Client: A histidine juts from a helix of peptidyl-tRNA hydrolase, next to a strand that my minibinder pairs with. What does this site want from a binder?

The target is: MDYKQVILVREDLKLTRGKMSAQASHASVGAVLKSHKDDIKKWQDCGMKKVVLKVKDLAELYSYKQKAEDAGLVCMLIIDAGHTHLEPNTVTCLGIGPDKVEKIDKVTGGLPLVN

The starting binder is: GMPTVAIFLNVDKDDNLDATMAIDTNFENDEEIDMAQQAIRDHYARAIKLAREEGASEKVIEKLKQFEKASLEFLEALR

Backbone model:
Amino acid sequence: MDYKQVILVREDLKLTRGKMSAQASHASVGAVLKSHKDDIKKWQDCGMKKVVLKVKDLAELYSYKQKAEDAGLVCMLIIDAGHTHLEPNTVTCLGIGPDKVEKIDKVTGGLPLVN
Amino acid sequence: GMPTVAIFLNVDKDDNLDATMAIDTNFENDEEIDMAQQAIRDHYARAIKLAREEGASEKVIEKLKQFEKASLEFLEALR
Repeated sequence: MDYKQVILVREDLKLTRGKMSAQASHASVGAVLKSHKDDIKKWQDCGMKKVVLKVKDLAELYSYKQKAEDAGLVCMLIIDAGHTHLEPNTVTCLGIGPDKVEKIDKVTGGLPLVN
Repeated sequence: GMPTVAIFLNVDKDDNLDATMAIDTNFENDEEIDMAQQAIRDHYARAIKLAREEGASEKVIEKLKQFEKASLEFLEALR
């Protein structure tokens, strides 16, 4: 059974490469900390695969968050609380899983990779 | 449920501070929001204590308090 984690990043924020990398890392760690240990173990056994996908804006991010929650997936919202060029409490990305690839793909399989 | 929030802080030698909140907002009731807010308060109390022990400027302490306030307000808005 193959497992992966997905991270959704907002395209409209135009985050620098460094900022996007840091925020995606927060999403990955946050989602793991919330996950059941059995799912984490299975994901580790599959090589801790991660896929970073882009969403257009905040509305699309929340739409996918709702779909992921409806599918029973762990979702961790990442909010930048300050010291950046972003408004306070800017939602930057979403961590999903880790979980079965089949389950995650039903929700996010149509989204494009971050280029 | 279990506490659903994590706070990530980075404070460098030039008083640059970056704060990020990771949160599962699928709360069932206001009590879960209360628990998340308390976890945020506990985290920032520890962060401020450590920052003071390491000689952080008052500017850094004030930024930490501002980040705490922002995070608490974000959760308050979910009620």

Consultant: We can compare each mutant with the reference, meaning the best design so far. All structures and effects here come from comparing computed models of the interface, and none is measured.

Client: Take M to V at position 21, F to S at position 67 and F to N at position 74. Binder M21 pairs with target I79, while F67 rests on target A81 and G82, and F74 on target I79 and N89.

Consultant: That mutant is predicted to bind far worse, with no reliable placement on the target. Shrinking two side chains that cover target I79 probably costs hydrophobic contact, but the three swaps cannot be judged separately.

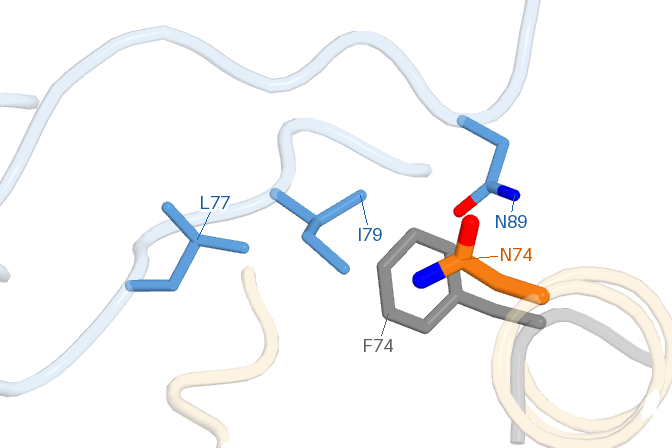
F to N at position 74 is shown near target L77, I79 and N89, with the old side chain gray, the new one orange and target residues blue. The close-ups each come from a single predicted structure, whose polar contacts are dashed; the text follows the consensus of the predictions, so the two can differ.

Client: What about A to K at position 19? The alanine's backbone hydrogen-bonds to that of target A81.

Consultant: Predicted affinity decreases sharply, and the binding arrangement becomes uncertain. With the backbones so close, there may be no room for lysine.

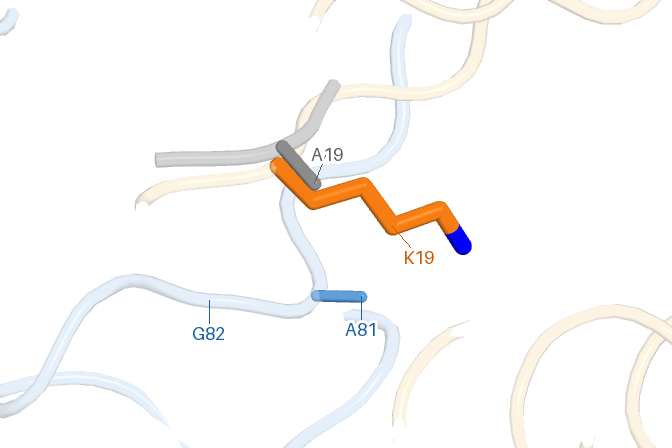
A to K at position 19 appears beside target A81 and G82.

Client: And T to V at position 20? The threonine hydrogen-bonds to target Q23 and leans on that histidine, H26.

Consultant: The modelled interaction gets weaker, leaving no dependable pose. Valine is about threonine's size but lacks its hydroxyl, so the bond to Q23 probably matters.

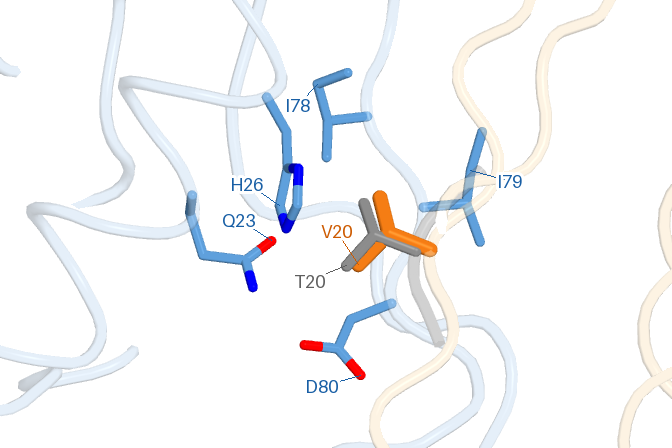
T to V at position 20 is drawn with target Q23, H26 and I78 to D80.

Client: Suppose we combine F to I at position 8, L to F at position 17 and N to I at position 26. On the target, the phenylalanine covers H26 and V29, the leucine grazes G82 and H83, and the asparagine meets E69.

Consultant: It is predicted to bind much worse and finds no convincing position. Losing the aromatic face against the target helix could contribute, as could either other swap.

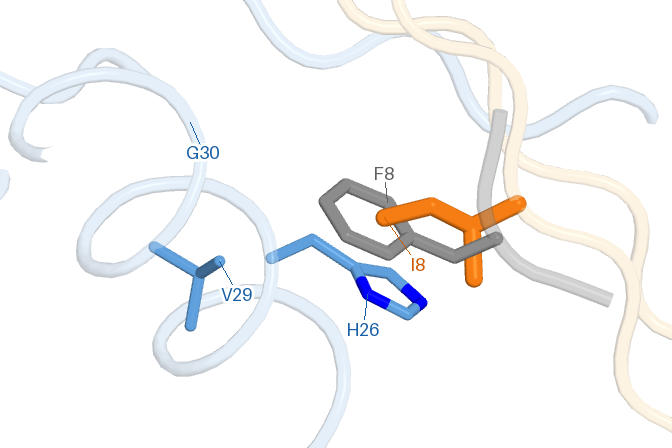
F to I at position 8 faces target H26, V29 and G30.

Client: How about D to H at position 18, D to V at position 24 and F to Y at position 67? The aspartates form salt bridges with target K19 and K34 respectively, and the phenylalanine lies against target A81 and G82.

Consultant: There is a large decrease in predicted affinity, and no trustworthy pose. Removing both negative charges opposite the lysines is a plausible cause, though the tyrosine may share the blame.

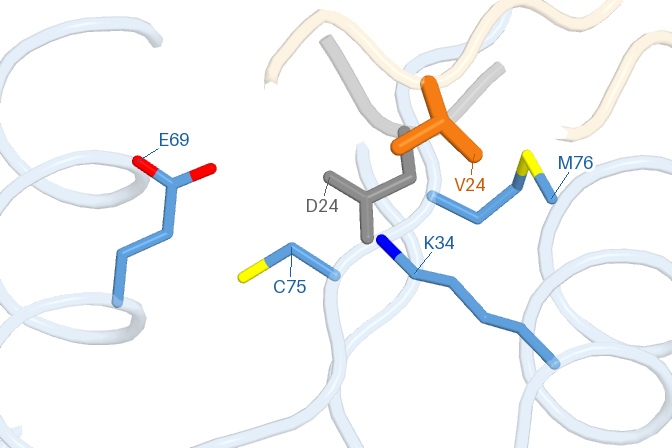
D to V at position 24 sits among target K34, E69, C75 and M76.

Client: What does F to A at position 67 do, taking the ring away from target A81 and G82?

Consultant: The modelled interaction gets much stronger, and this becomes the reference. The alanine only brushes A81, but binder A19 gains a backbone hydrogen bond to target G82. The ring may have kept that target loop from settling against the binder's strand.

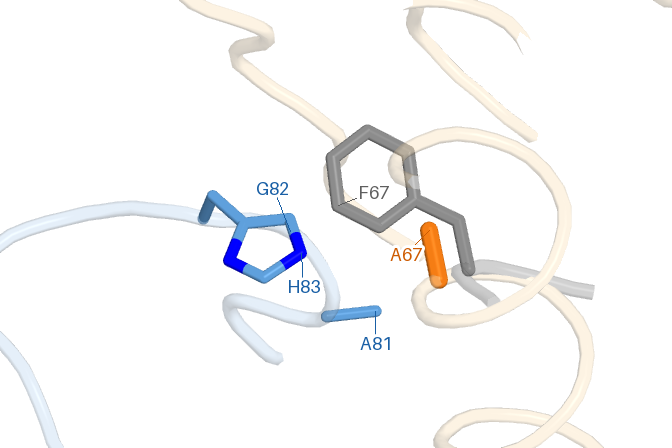
F to A at position 67 is shown by target A81, G82 and H83.

Client: And D to T at position 24? The aspartate pairs with target K34 but also lies near the like charge of target E69.

Consultant: This is predicted to bind far worse. Threonine touches target K34 and M76, and binder T25 gains a hydrogen bond to target E69, but the salt bridge is gone. That attraction apparently outweighs any repulsion from E69.

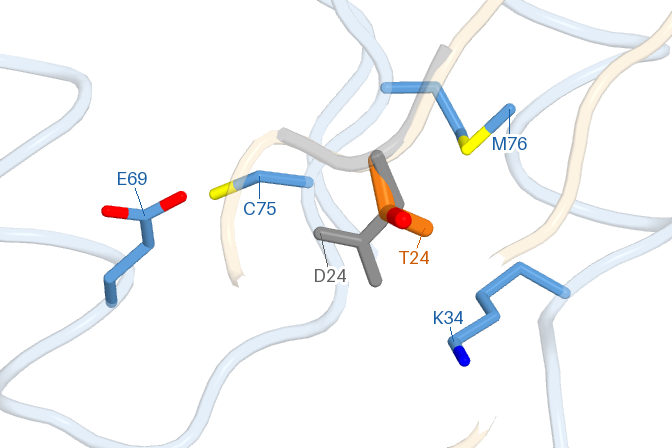
D to T at position 24 appears with target K34, E69, C75 and M76.

Client: Consider A to S at position 19. The alanine now nestles against target A81 and bonds to the backbones of A81 and G82.

Consultant: Predicted affinity decreases. Serine keeps the backbone bonds but loses the snug contact with A81, suggesting that even a small polar addition suits this spot poorly.

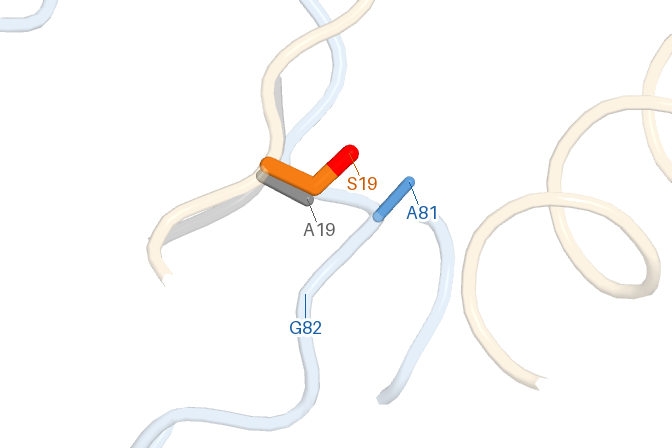
A to S at position 19 lies next to target A81 and G82.

Client: What of D to Y at position 24, replacing the charged partner of target K34 with a ring?

Consultant: The modelled interaction gets much weaker. Tyrosine still lies against K34, without a salt bridge, while binder F8 loses target V29 and binder T25 its hydrogen bond to target K65. New hydrophobic contacts along the strand do not compensate. As with threonine, the missing charge is the likely problem.

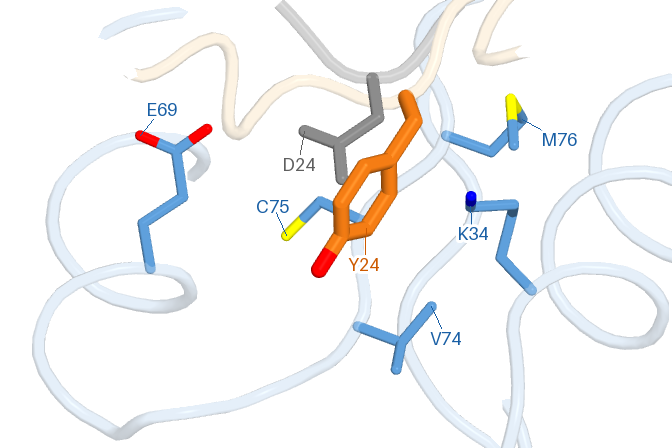
D to Y at position 24 is drawn with target K34, E69 and V74 to M76.

Client: Take D to F at position 18, A to V at position 19 and D to A at position 24. The old residues engage target K19, the A81 and G82 backbone, and K34, respectively.

Consultant: The mutant is predicted to bind far worse, and its placement is unresolved. It removes both salt bridges and adds a branched side chain where space seems tight, any of which could hurt.

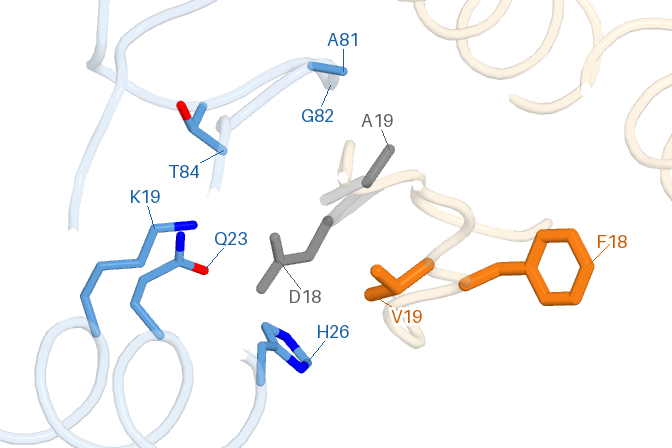
A to V at position 19 and D to F at position 18 are overlaid on the reference pose, near target K19, Q23, H26, A81 and G82.

Client: And L to Y at position 78? That leucine, on the binder's second helix, makes no lasting target contact.

Consultant: Predicted affinity increases, so the tyrosine joins the reference. It only skims target Y62 and L77, but binder F74 now reaches target L77 and V91, and binder N26 meets target E69. The benefit may come indirectly, from better seating of the helix.

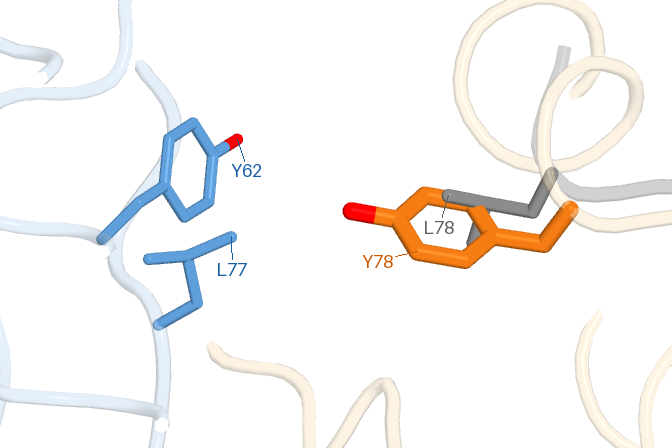
L to Y at position 78 is shown beside target Y62 and L77.

Client: What about I to L at position 23, whose backbone pairs with target L77?

Consultant: Predicted affinity is essentially unchanged, and the reference stays. Leucine keeps the pairing and touches target I79, with further contacts appearing nearby. Either hydrophobic side chain seems acceptable.

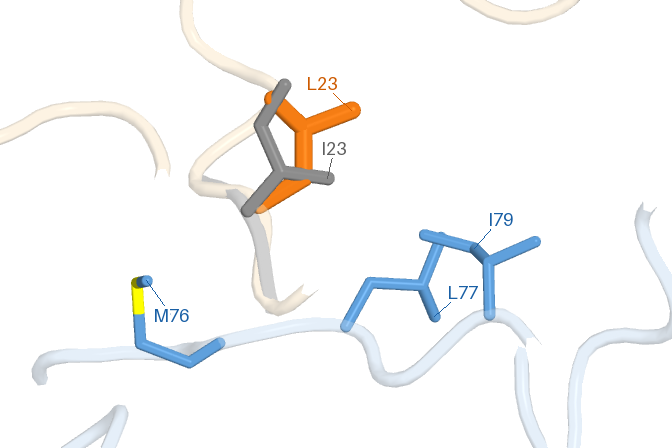
I to L at position 23 faces target M76, L77 and I79.

Client: Suppose that same swap opposite target L77 comes with L to K at position 50 and K to N at position 63, helix positions with no regular target contact.

Consultant: Together they are predicted to bind better, and all three enter the reference. Binder L23 again touches target I79, and binder M2, P3 and T25 rest against target K34, L33 and K65 respectively. Binder K50 and N63 stay off the interface. Since the leucine alone made little difference, one or both presumably contribute, but the contacts do not explain how.

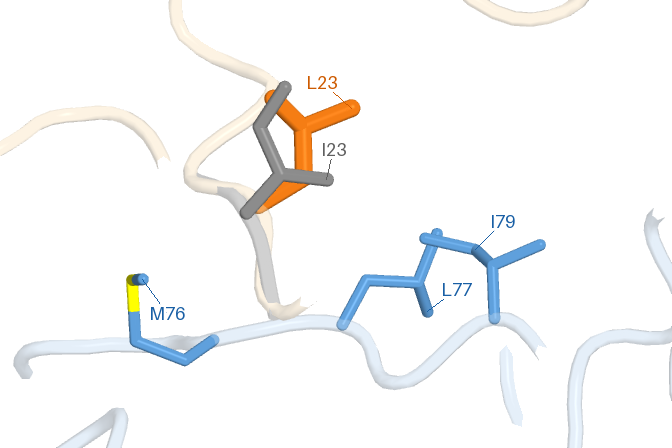
I to L at position 23 is seen in this combination with target M76, L77 and I79.

Client: How does A to D at position 70 fare? The alanine's backbone hydrogen-bonds to target N89.

Consultant: The modelled interaction gets weaker. That bond survives, so the contacts offer no explanation. Perhaps a charge this close to the target loop is costly to shield from water.

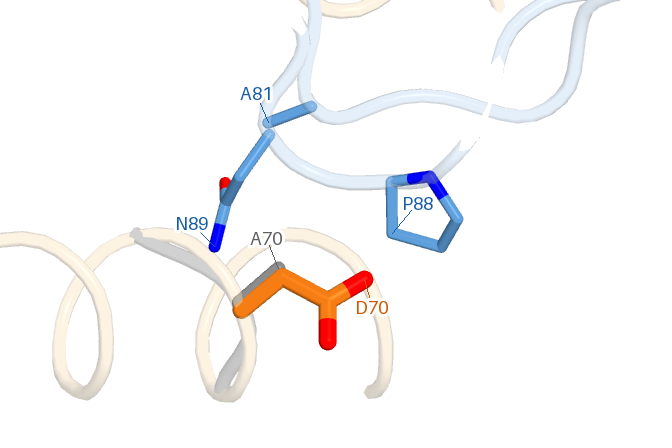
A to D at position 70 appears near target A81, P88 and N89.

Client: And E to K at position 31, on the binder's first helix and clear of the target?

Consultant: It is predicted to bind about equally well and is not carried forward. Lysine makes no lasting contact either, which probably explains why reversing the charge matters so little.

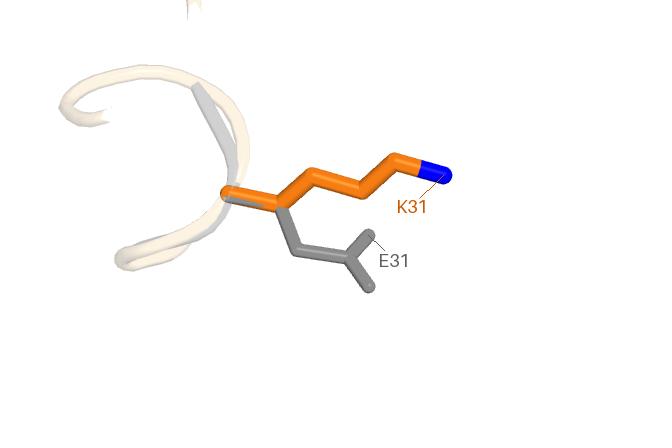
E to K at position 31 is shown with no target residue near enough to draw.

Client: Consider M to S at position 2, A to I at position 22 and L to Y at position 23. On the target, the methionine lies along K34, S35 and H36, the alanine grazes G30 and M76 to I78, and the leucine pairs with L77 and touches I79.

Consultant: Predicted affinity decreases steeply, and no credible pose emerges. Bulkier residues might pry the paired strands apart, though losing the methionine could also count.

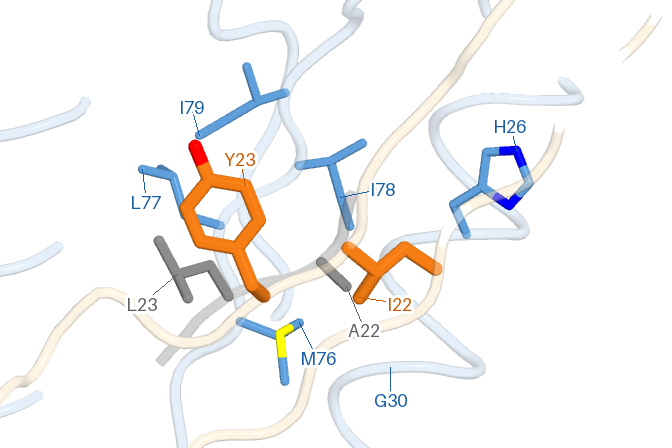
A to I at position 22 and L to Y at position 23 are drawn with target H26, G30 and M76 to I79.

Client: What about F to Y at position 8, A to V at position 67 and A to E at position 70? The phenylalanine covers target H26 and V29, and the alanines meet target A81 and N89 respectively.

Consultant: This one is predicted to bind far worse. Binder E70 adds a hydrogen bond to target H83 and contact with P88, and binder V67 still touches target A81. However, binder Y8 loses target V29, and binder P3 loses target L33. New polar bonds may not repay lost hydrophobic contact, but no single swap can be blamed.

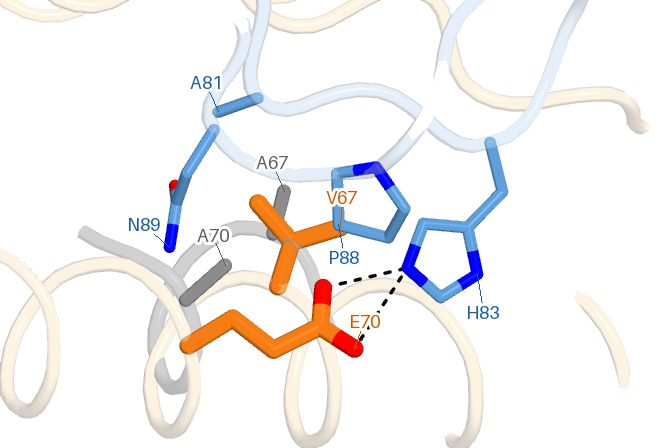
A to E at position 70 and A to V at position 67 sit by target A81, H83, P88 and N89.

Client: And A to M at position 19, A to G at position 22 and F to R at position 74? The first alanine bonds to target A81 and G82, the second brushes the target strand, and the phenylalanine covers target L77, I79, N89 and V91.

Consultant: The modelled interaction gets far weaker, with no settled arrangement. Methionine may crowd the loop, glycine may loosen the strand, and arginine brings charge to a largely hydrophobic patch. Their shares are unknown.

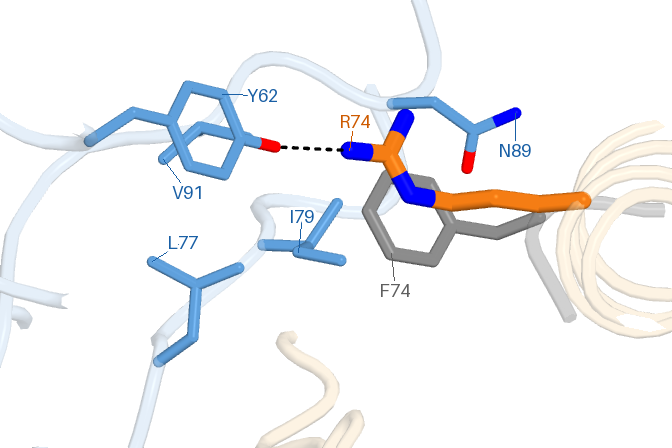
F to R at position 74 is shown among target Y62, L77, I79, N89 and V91.

Client: Which design comes out best overall?

Consultant: The one with F to A at position 67, L to Y at position 78, I to L at position 23, L to K at position 50 and K to N at position 63. It is predicted to bind far better than the start, with a confidently modelled interface.

Its sequence is: GMPTVAIFLNVDKDDNLDATMALDTNFENDEEIDMAQQAIRDHYARAIKKAREEGASEKVIENLKQAEKASLEFLEAYR

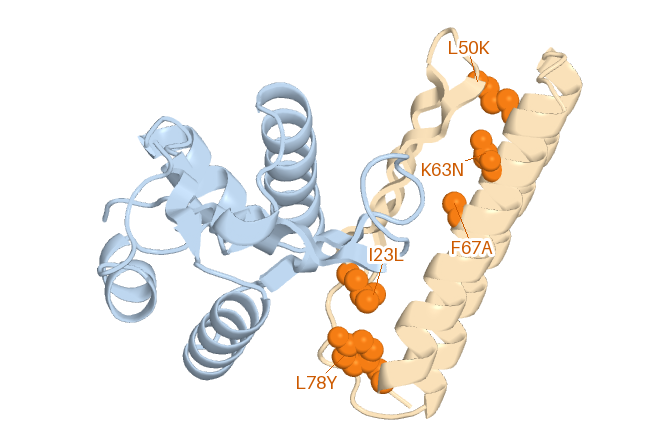
The whole final complex has the target in pale blue, the binder in pale orange and side chains that differ from the start as orange spheres.

Client: So what does this target want?

Consultant: The predictions favor a binder strand whose positions 19, 21 and 23 pair with the backbone of target A81 and G82, I79 and L77. Along it they prefer alanine at 19 and threonine's hydroxyl at 20 for target Q23, with leucine or isoleucine at 23. Aspartate at 24, opposite target K34, is strongly favored. Binder D18, facing target K19, and the small A22 look useful too, though neither is changed alone.

Around that strand, the best models keep binder F8 on target H26 and V29, and binder M21 and F74 over the hydrophobic patch around target I79. They favor a small alanine at 67 and tyrosine at 78. They argue against bulk beside the target's A81 loop, a negative charge at binder position 70, and trading the salt bridge to target K34 for extra contact.